Biochemist: What is the starting design, and how does it sit on its target, a bacterial DUF4160 domain-containing protein?

The target sequence is: MRKKVRGYILQFTSADHGGRHIHVYRDNHELGVFDLEQGPIRGLDEVWSTELREVIEGFIKELNERGFFRT

The starting nanobody, numbered sequentially rather than by an antibody scheme, is: QVQLQESGGGLVQAGGSLRLSCTASGRTAGRRPMGWFRQAPGKEREFVATVSWSGGFTDYADSVKGRFTISRDNAKNTVYLQMNSLKPEDTAVYYCAASRLVLAYSGEFYAYWGQGTQVTVSS

A model of the two together, with the target as the first chain:
């Protein structure tokens, strides 16, 4: 699932071994990854902001509505 | 299954401090994102703080930033909420929660909940 929100491009991948990542891009650059268990990694932690939190939260909610987190 | 038990609530004067603890037990209790939520009378439960499994990432509701600190001790399967500079509006039942697999800011992603501990801040 891929979406553009407030200038960020978000791409969810059901990665291999249990790792579920949201790849984050802006201005044709990858800012880093939001790991659903560990939070921002691979540089995303260095640019973490209230705006990015809101963007990620909204995307996580959309993933949930689509059934990615069914218990 | 994961069981959660909060402690450390009580009555405190405005400007004071409390430290809440939440001990997790059960299978796979220590490898989960954890959070604190609170519910004041007549209000919906709201997010307070979250911490990644490693403890390397934390985040907070804007209303508590700079006053509250979440931390965890994985050796003890315990998550803490240090609450400083308490205000009457912090009065609520505080709940510890554990996520199934997702570090998130909404309670809908948290599968396991404690019974809650009352925090009352008097002016």
């Amino acid at each position: 699932m891929r979406k553009k929100v407030r200038g960020y491009i978000l791409q969810f991948t059901s990665a291999d071994h249990g790792g579920r990542h949201i790849h984050v891009y802006r201005d044709n650059h990858e800012l880093g990854v939001f790991d659903l268990e560990q939070g921002p990694i691979r540089g995303l932690d260095e640019v973490w902001s209230t705006e990015l939190r809101e963007v990620i939260e909204g995307f996580i909610k959309e993933l949930n509505e689509r059934g990615f987190f069914r218990t | 299954q994961v069981q959660l038990q909060e402690s450390g609530g009580g009555l405190v004067q405005a400007g004071g401090s409390l430290r809440l603890s939440c001990t997790a037990s059960g299978r796979t209790a220590g490898r989960r994102p954890m959070g604190w939520f609170r519910q004041a009378p007549g209000k919906e439960r709201e997010f307070v703080a979250t911490v990644s499994w490693s403890g390397g990432f934390t985040d907070y509701a804007d209303s508590v930033k700079g006053r509250f600190t979440i931390s965890r001790d994985n050796a003890k399967n315990t998550v803490y909420l240090q609450m400083n500079s308490l205000k009457p509006e912090d009065t609520a039942v505080y709940y510890c929660a554990a996520s199934r697999l997702v570090l998130a800011y909404s309670g809908e992603f948290y599968a396991y909940w404690g019974q809650g501990t009352q925090v009352t801040v008097s002016s």

Structural biologist: All structures and binding effects here are computed, not measured. In the binder's CDR2, Ser52, Trp53 and Ser54 meet target Gln38, while Phe57 and Asp59 reach target Trp48. In CDR3, Leu103 forms a backbone hydrogen bond with target Leu36, and Tyr105 and Phe109 lie against a helical stretch of the target. This is our first parent sequence.

Biochemist: What happens to binding if we go with V102F and Y105L?

Structural biologist: It is predicted to get much weaker. In the parent, Val102 touches target Leu36 and Phe69, and Tyr105 rests against target Arg53 and Glu57. The variant cannot be placed reliably, so crowding at 102 and the missing ring at 105 are only possible explanations.

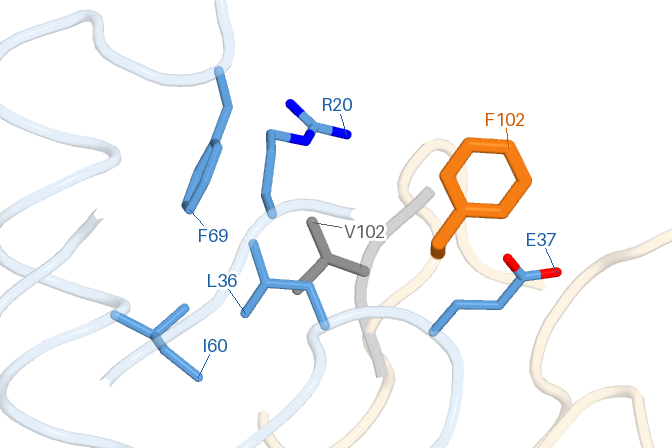
V102F near target Leu36 and Phe69, with the old side chain gray, the new one orange and target residues blue. Here and below, any dashes link polar atoms that lie close in one sampled model; the text goes by what most predictions agree on, which may be fewer bonds.

Biochemist: Do W53E and L101D make it bind better?

Structural biologist: Yes, predicted binding goes up, and both enter the parent sequence. Trp53 leans on target Gln38; Glu53 hydrogen-bonds to it and pairs backbones with target Glu37. Leu101 touches that same glutamate, whereas Asp101 makes a salt bridge and a backbone hydrogen bond with target Arg20. Polar partners seem to suit these loops, though either mutation could be responsible.

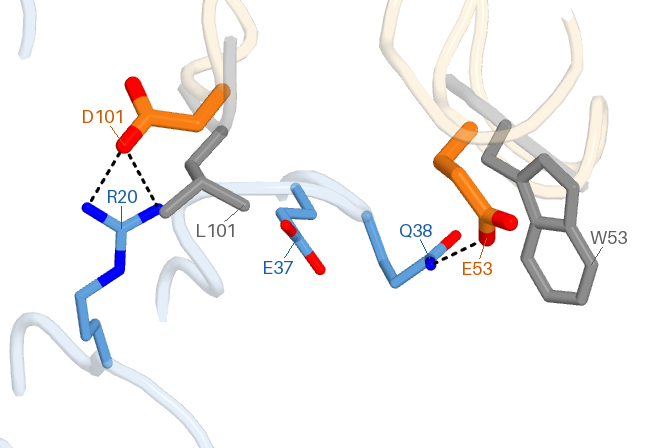
L101D and W53E with target Arg20, Glu37 and Gln38.

Biochemist: How should S54K with F109D rank against the new parent?

Structural biologist: Far below it in predicted binding. Phe109 nestles among target Ile60, Lys61, Asn64 and Phe69, where Asp109 finds no lasting contact. Lys54 keeps the backbone hydrogen bond to target Gln38 but loses serine's side-chain bond. I suspect the charge on that largely hydrophobic patch matters more.

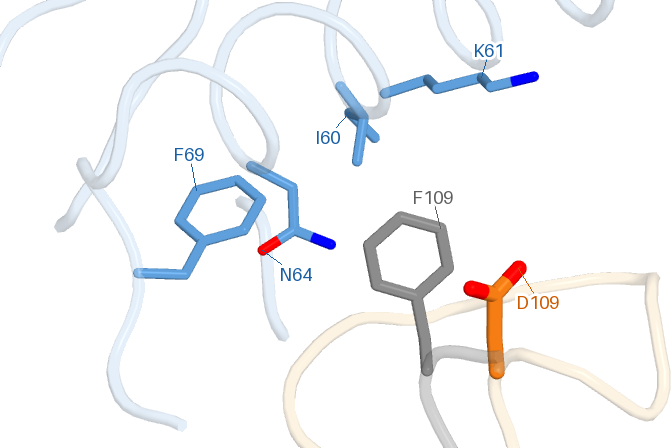
F109D beside target Ile60, Lys61, Asn64 and Phe69.

Biochemist: I only have budget for variants that improve binding. Does E53T with R100Y qualify?

Structural biologist: It qualifies; modelled binding rises, and both join the parent sequence. Thr53 gives up the hydrogen bond to target Gln38 but keeps the backbone pairing with Glu37. Arg100 only grazes the target, while Tyr100 settles against its Thr71. Binder Ser106 also gains a hydrogen bond to target Lys61. The fit may be snugger, but I cannot divide the credit.

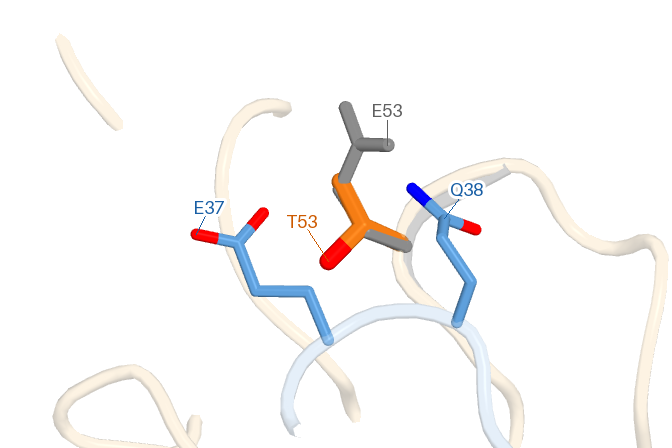
E53T beside target Glu37 and Gln38.

Biochemist: Should S54K with D101Y go into the affinity-maturation round?

Structural biologist: Optional; predicted binding seems unaffected, so the parent stays. Lys54 again loses the side-chain bond to target Gln38. Tyr101 trades the salt bridge with target Arg20 for contact with Glu37, keeping the backbone bond to Arg20. Tolerance of Lys54 here strengthens my suspicion of F109D.

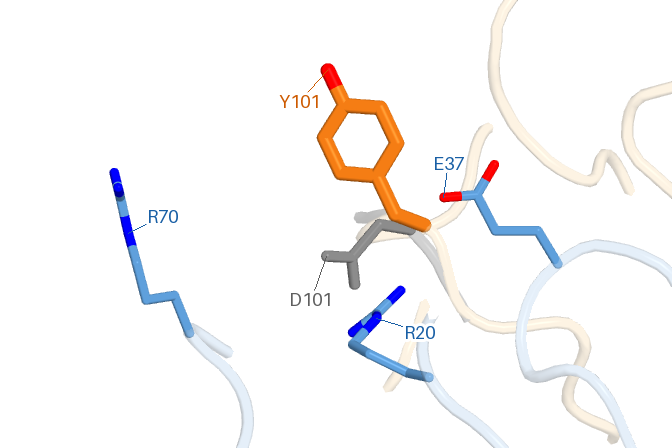
D101Y among target Arg20, Glu37 and Arg70.

Biochemist: What happens with Y105Q and F109E?

Structural biologist: Computed binding drops sharply. The parent's rings cover the target's helical surface from Arg53 to Asn64, and flexible polar side chains probably cannot replace that packing. The variant has no dependable pose from which to read new contacts.

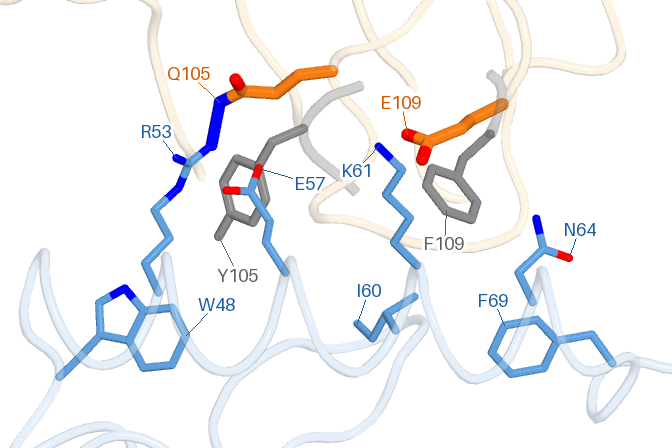
F109E and Y105Q with target Arg53, Glu57, Ile60 and Phe69.

Biochemist: Do S54H and V102M improve binding?

Structural biologist: No, the variant is predicted to bind worse. His54 loses serine's hydrogen bonds to target Gln38. Met102 retains target Phe69 but touches Leu36 in place of Ile60. Backbone bonds to target Glu37 and Arg20 also disappear, suggesting that the loops shift, despite a new salt bridge from binder Asp62 to target Arg53.

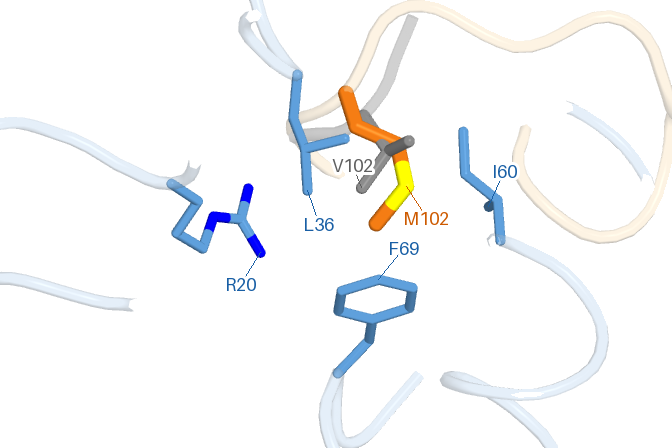
V102M among target Leu36, Ile60 and Phe69.

Biochemist: Where does D101Y with L103I rank?

Structural biologist: Level with the parent in predicted binding, so neither is kept. Tyr101 again loses the salt bridge to target Arg20 but holds the backbone bond. Ile103 preserves the backbone pairing with target Leu36 and adds contact with Phe34, Glu37 and Gln38. The backbone bonds may matter more than these particular side chains.

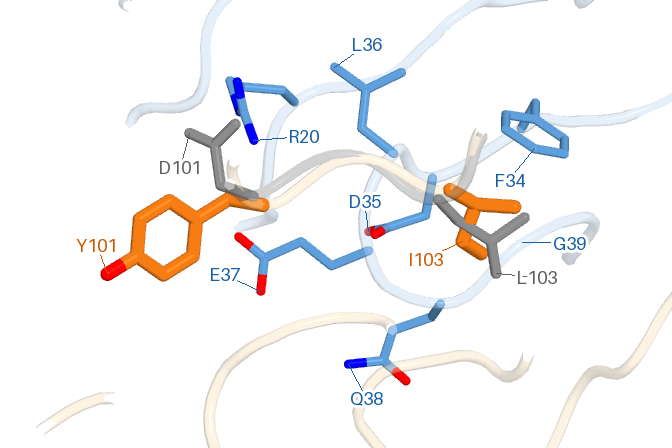
L103I and D101Y with target Arg20, Phe34, Leu36 and Glu37.

Biochemist: Does F57P with D59S earn a place in my budget?

Structural biologist: It doesn't; expected binding falls steeply. Phe57 lies across target Gly39, Pro40 and Trp48, while Asp59 hydrogen-bonds to target Trp48 and forms a salt bridge with Arg53. No convincing complex emerges for the variant. It lacks both ring and charge, and proline may distort the backbone.

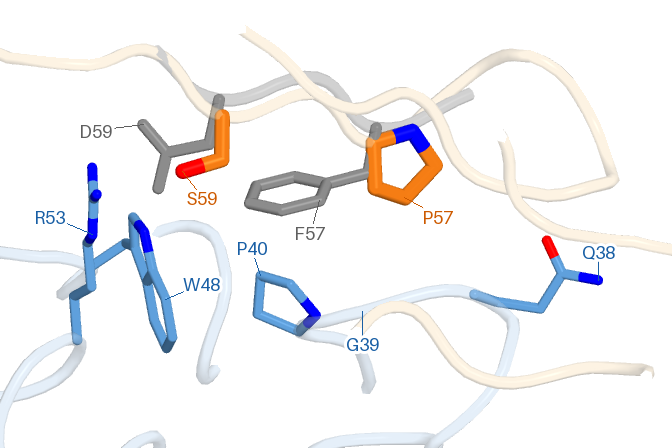
F57P and D59S laid onto the parent's pose, near target Pro40, Trp48 and Arg53.

Biochemist: Should P33N with Y100W go into maturation?

Structural biologist: No; the pair seems to undermine modelled binding badly. Asn33 keeps proline's contact with target Glu37 and adds a hydrogen bond to its backbone. Trp100 reaches target Arg70 as well as Thr71. However, binder Thr53 and Ser54 lose their backbone bonds to the target, which plausibly outweighs those gains.

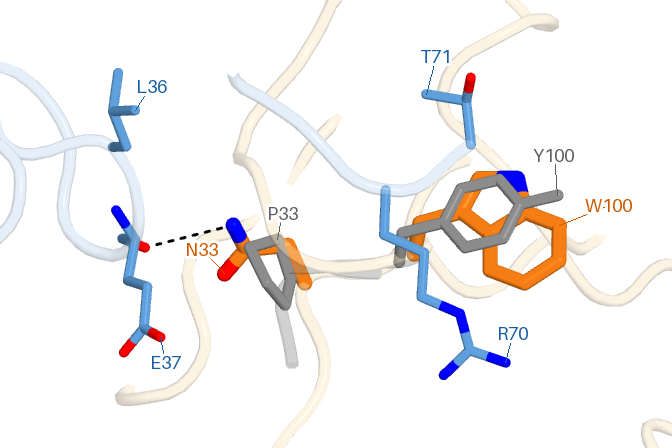
Y100W and P33N with target Glu37, Arg70 and Thr71.

Biochemist: What if we go with R31K and S106T?

Structural biologist: Predicted binding is roughly unchanged, and the parent stands. Arginine or lysine at 31 merely brushes target Glu37. Thr106 loses serine's hydrogen bond to target Lys61, so that bond appears dispensable.

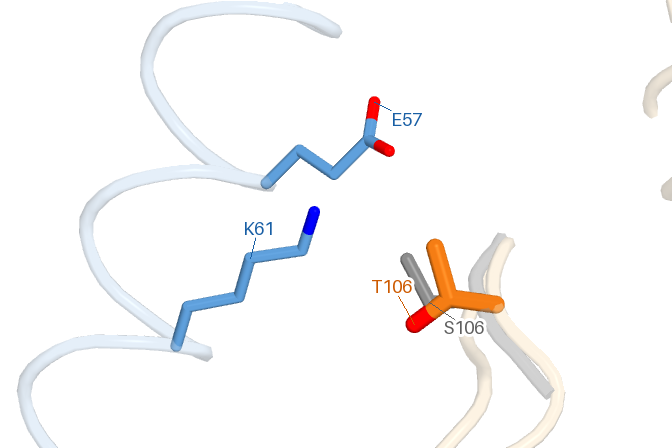
S106T near target Glu57 and Lys61.

Biochemist: Does it bind better with Y100D and F109M?

Structural biologist: No, much worse by prediction. Asp100 loses tyrosine's hold on target Thr71. Met109 still touches target Ile60, Asn64 and Phe69, but no longer Lys61. Binder Asp101 also ends up near target Glu37, so repulsion may compound the loss of aromatic packing.

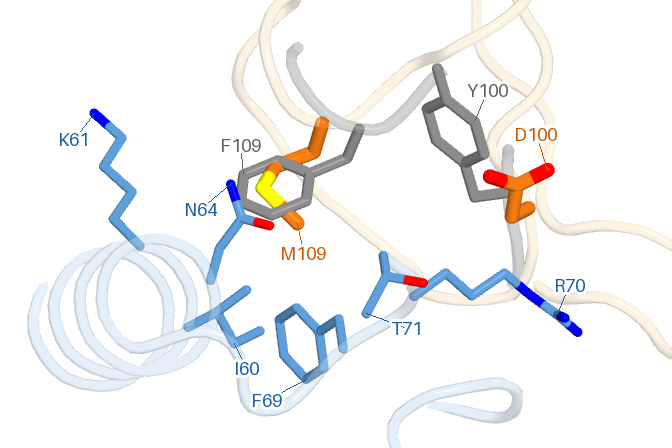
F109M and Y100D with target Ile60, Lys61, Phe69 and Thr71.

Biochemist: How should S52R with T53V rank?

Structural biologist: Far below the parent in computed binding. Arg52 keeps serine's contact with target Gln38 and hydrogen-bonds to its backbone. But Val53 loses the backbone pairing with target Glu37, and binder Ser54 its backbone bond to Gln38. Arginine's bulk or the loss of threonine's hydroxyl could unsettle CDR2.

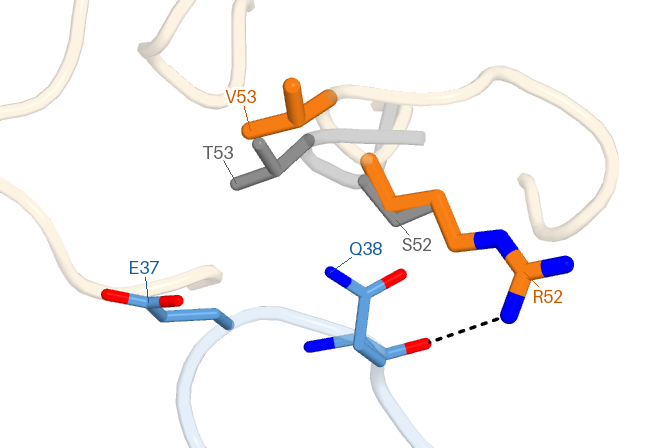
S52R and T53V beside target Glu37 and Gln38.

Biochemist: Does T53W with Y100R qualify for my budget?

Structural biologist: It doesn't; predicted binding goes down a long way. This trial restores two starting residues. Arg100 still touches target Thr71, but Trp53 leans on target Gln38 instead of pairing with Glu37. Backbone bonds from binder Ser54 and Asp101 vanish too, so Asp101 alone seems unable to secure the parent's arrangement.

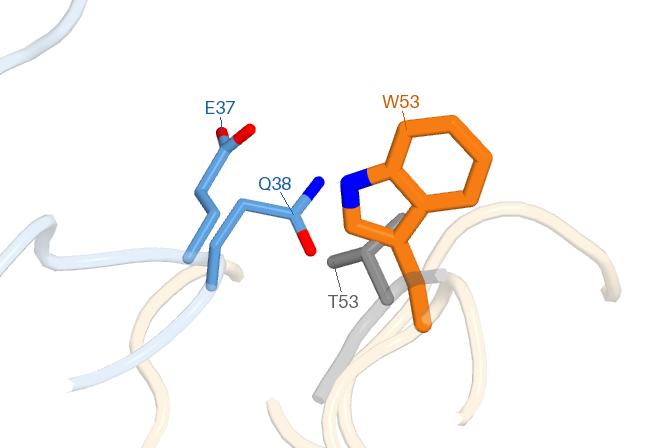
T53W beside target Glu37 and Gln38.

Biochemist: Should T53L and D59L go into maturation?

Structural biologist: No; they are expected to weaken binding greatly. In the parent, Thr53 pairs with target Glu37, and Asp59 engages target Trp48 and Arg53. Leucine cannot reproduce aspartate's polar bonds, a plausible cause, though the variant's placement is too uncertain to tell.

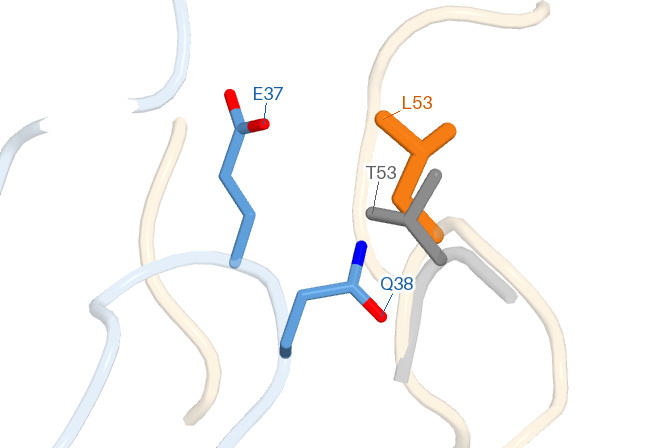
T53L near target Glu37 and Gln38.

Biochemist: What happens with S52Y and D59Q?

Structural biologist: Modelled binding gets far weaker, again without a trustworthy pose. Tyrosine may be too large where Ser52 meets target Gln38, and glutamine lacks the charge that Asp59 offers target Arg53.

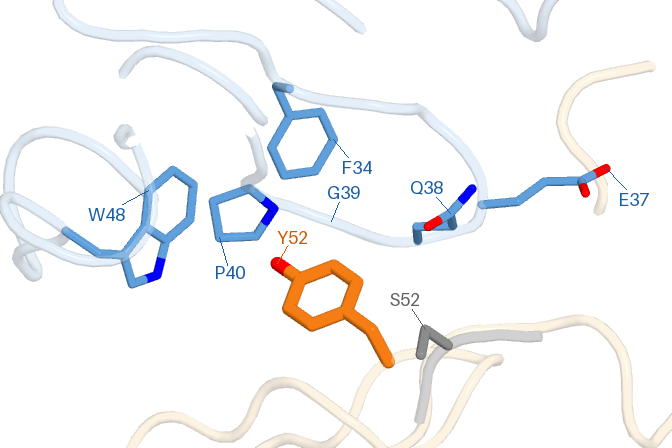
S52Y near target Glu37, Gln38 and Trp48.

Biochemist: Do Y100F and V102T make it bind better?

Structural biologist: No, predicted binding stays about the same, and neither is kept. Phe100 touches target Thr71 as tyrosine does, suggesting that the hydroxyl is unnecessary. Thr102 keeps target Phe69 and exchanges Ile60 for Leu36, hydrogen-bonding to its backbone. Its valine-like size probably helps it fit.

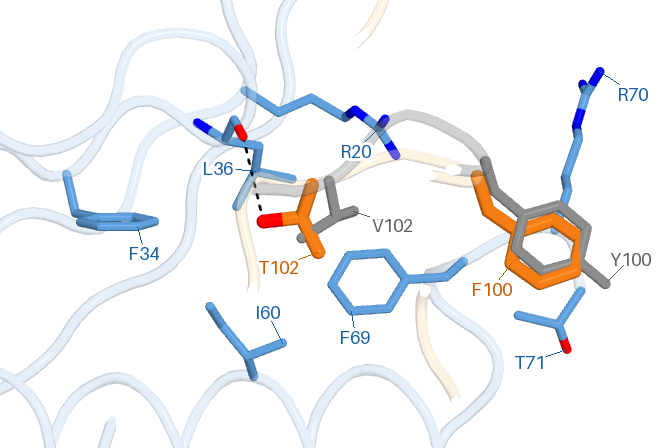
V102T and Y100F with target Leu36, Ile60, Phe69 and Thr71.

Biochemist: Which design comes out best overall?

Structural biologist: The parent sequence from the fourth trial, carrying W53T, R100Y and L101D relative to the start. It is predicted to bind far better than the starting design, with a confidently modelled interface.

Its sequence is: QVQLQESGGGLVQAGGSLRLSCTASGRTAGRRPMGWFRQAPGKEREFVATVSTSGGFTDYADSVKGRFTISRDNAKNTVYLQMNSLKPEDTAVYYCAASYDVLAYSGEFYAYWGQGTQVTVSS

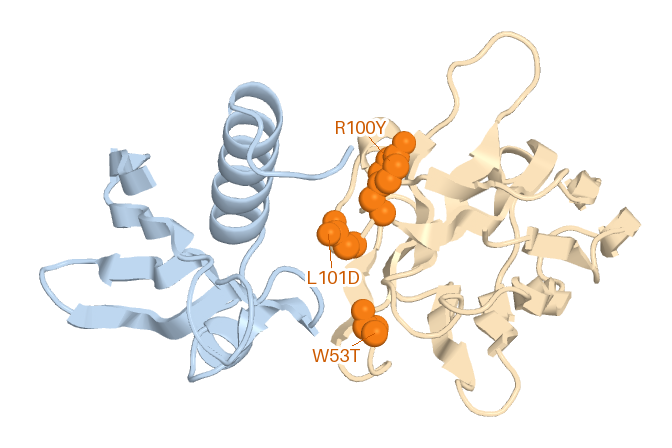
The final complex, with the target pale blue, the binder pale orange and side chains that differ from the start as orange spheres.

Biochemist: So what does this target want from a binder?

Structural biologist: The predictions favor backbone hydrogen bonds from binder positions 53, 54, 101 and 103 to target Glu37, Gln38, Arg20 and Leu36, respectively. Small polar residues suit binder positions 52 to 54, although Glu53 and Lys54 can be accommodated. Aspartate or tyrosine serves at 101, and leucine or isoleucine at 103.

They also favor Tyr105 and Phe109 on the target's helical surface, Phe57 and Asp59 by target Trp48, a single aromatic ring at 100, and a compact valine or threonine at 102. They argue against bulk at 52 or 102, hydrophobic residues at 53, acids at 100 or 109, and removing the charge at 59. Because the mutations come in pairs, these preferences are inferences, but new contacts repeatedly fail to help predicted binding when the backbone bonds are lost.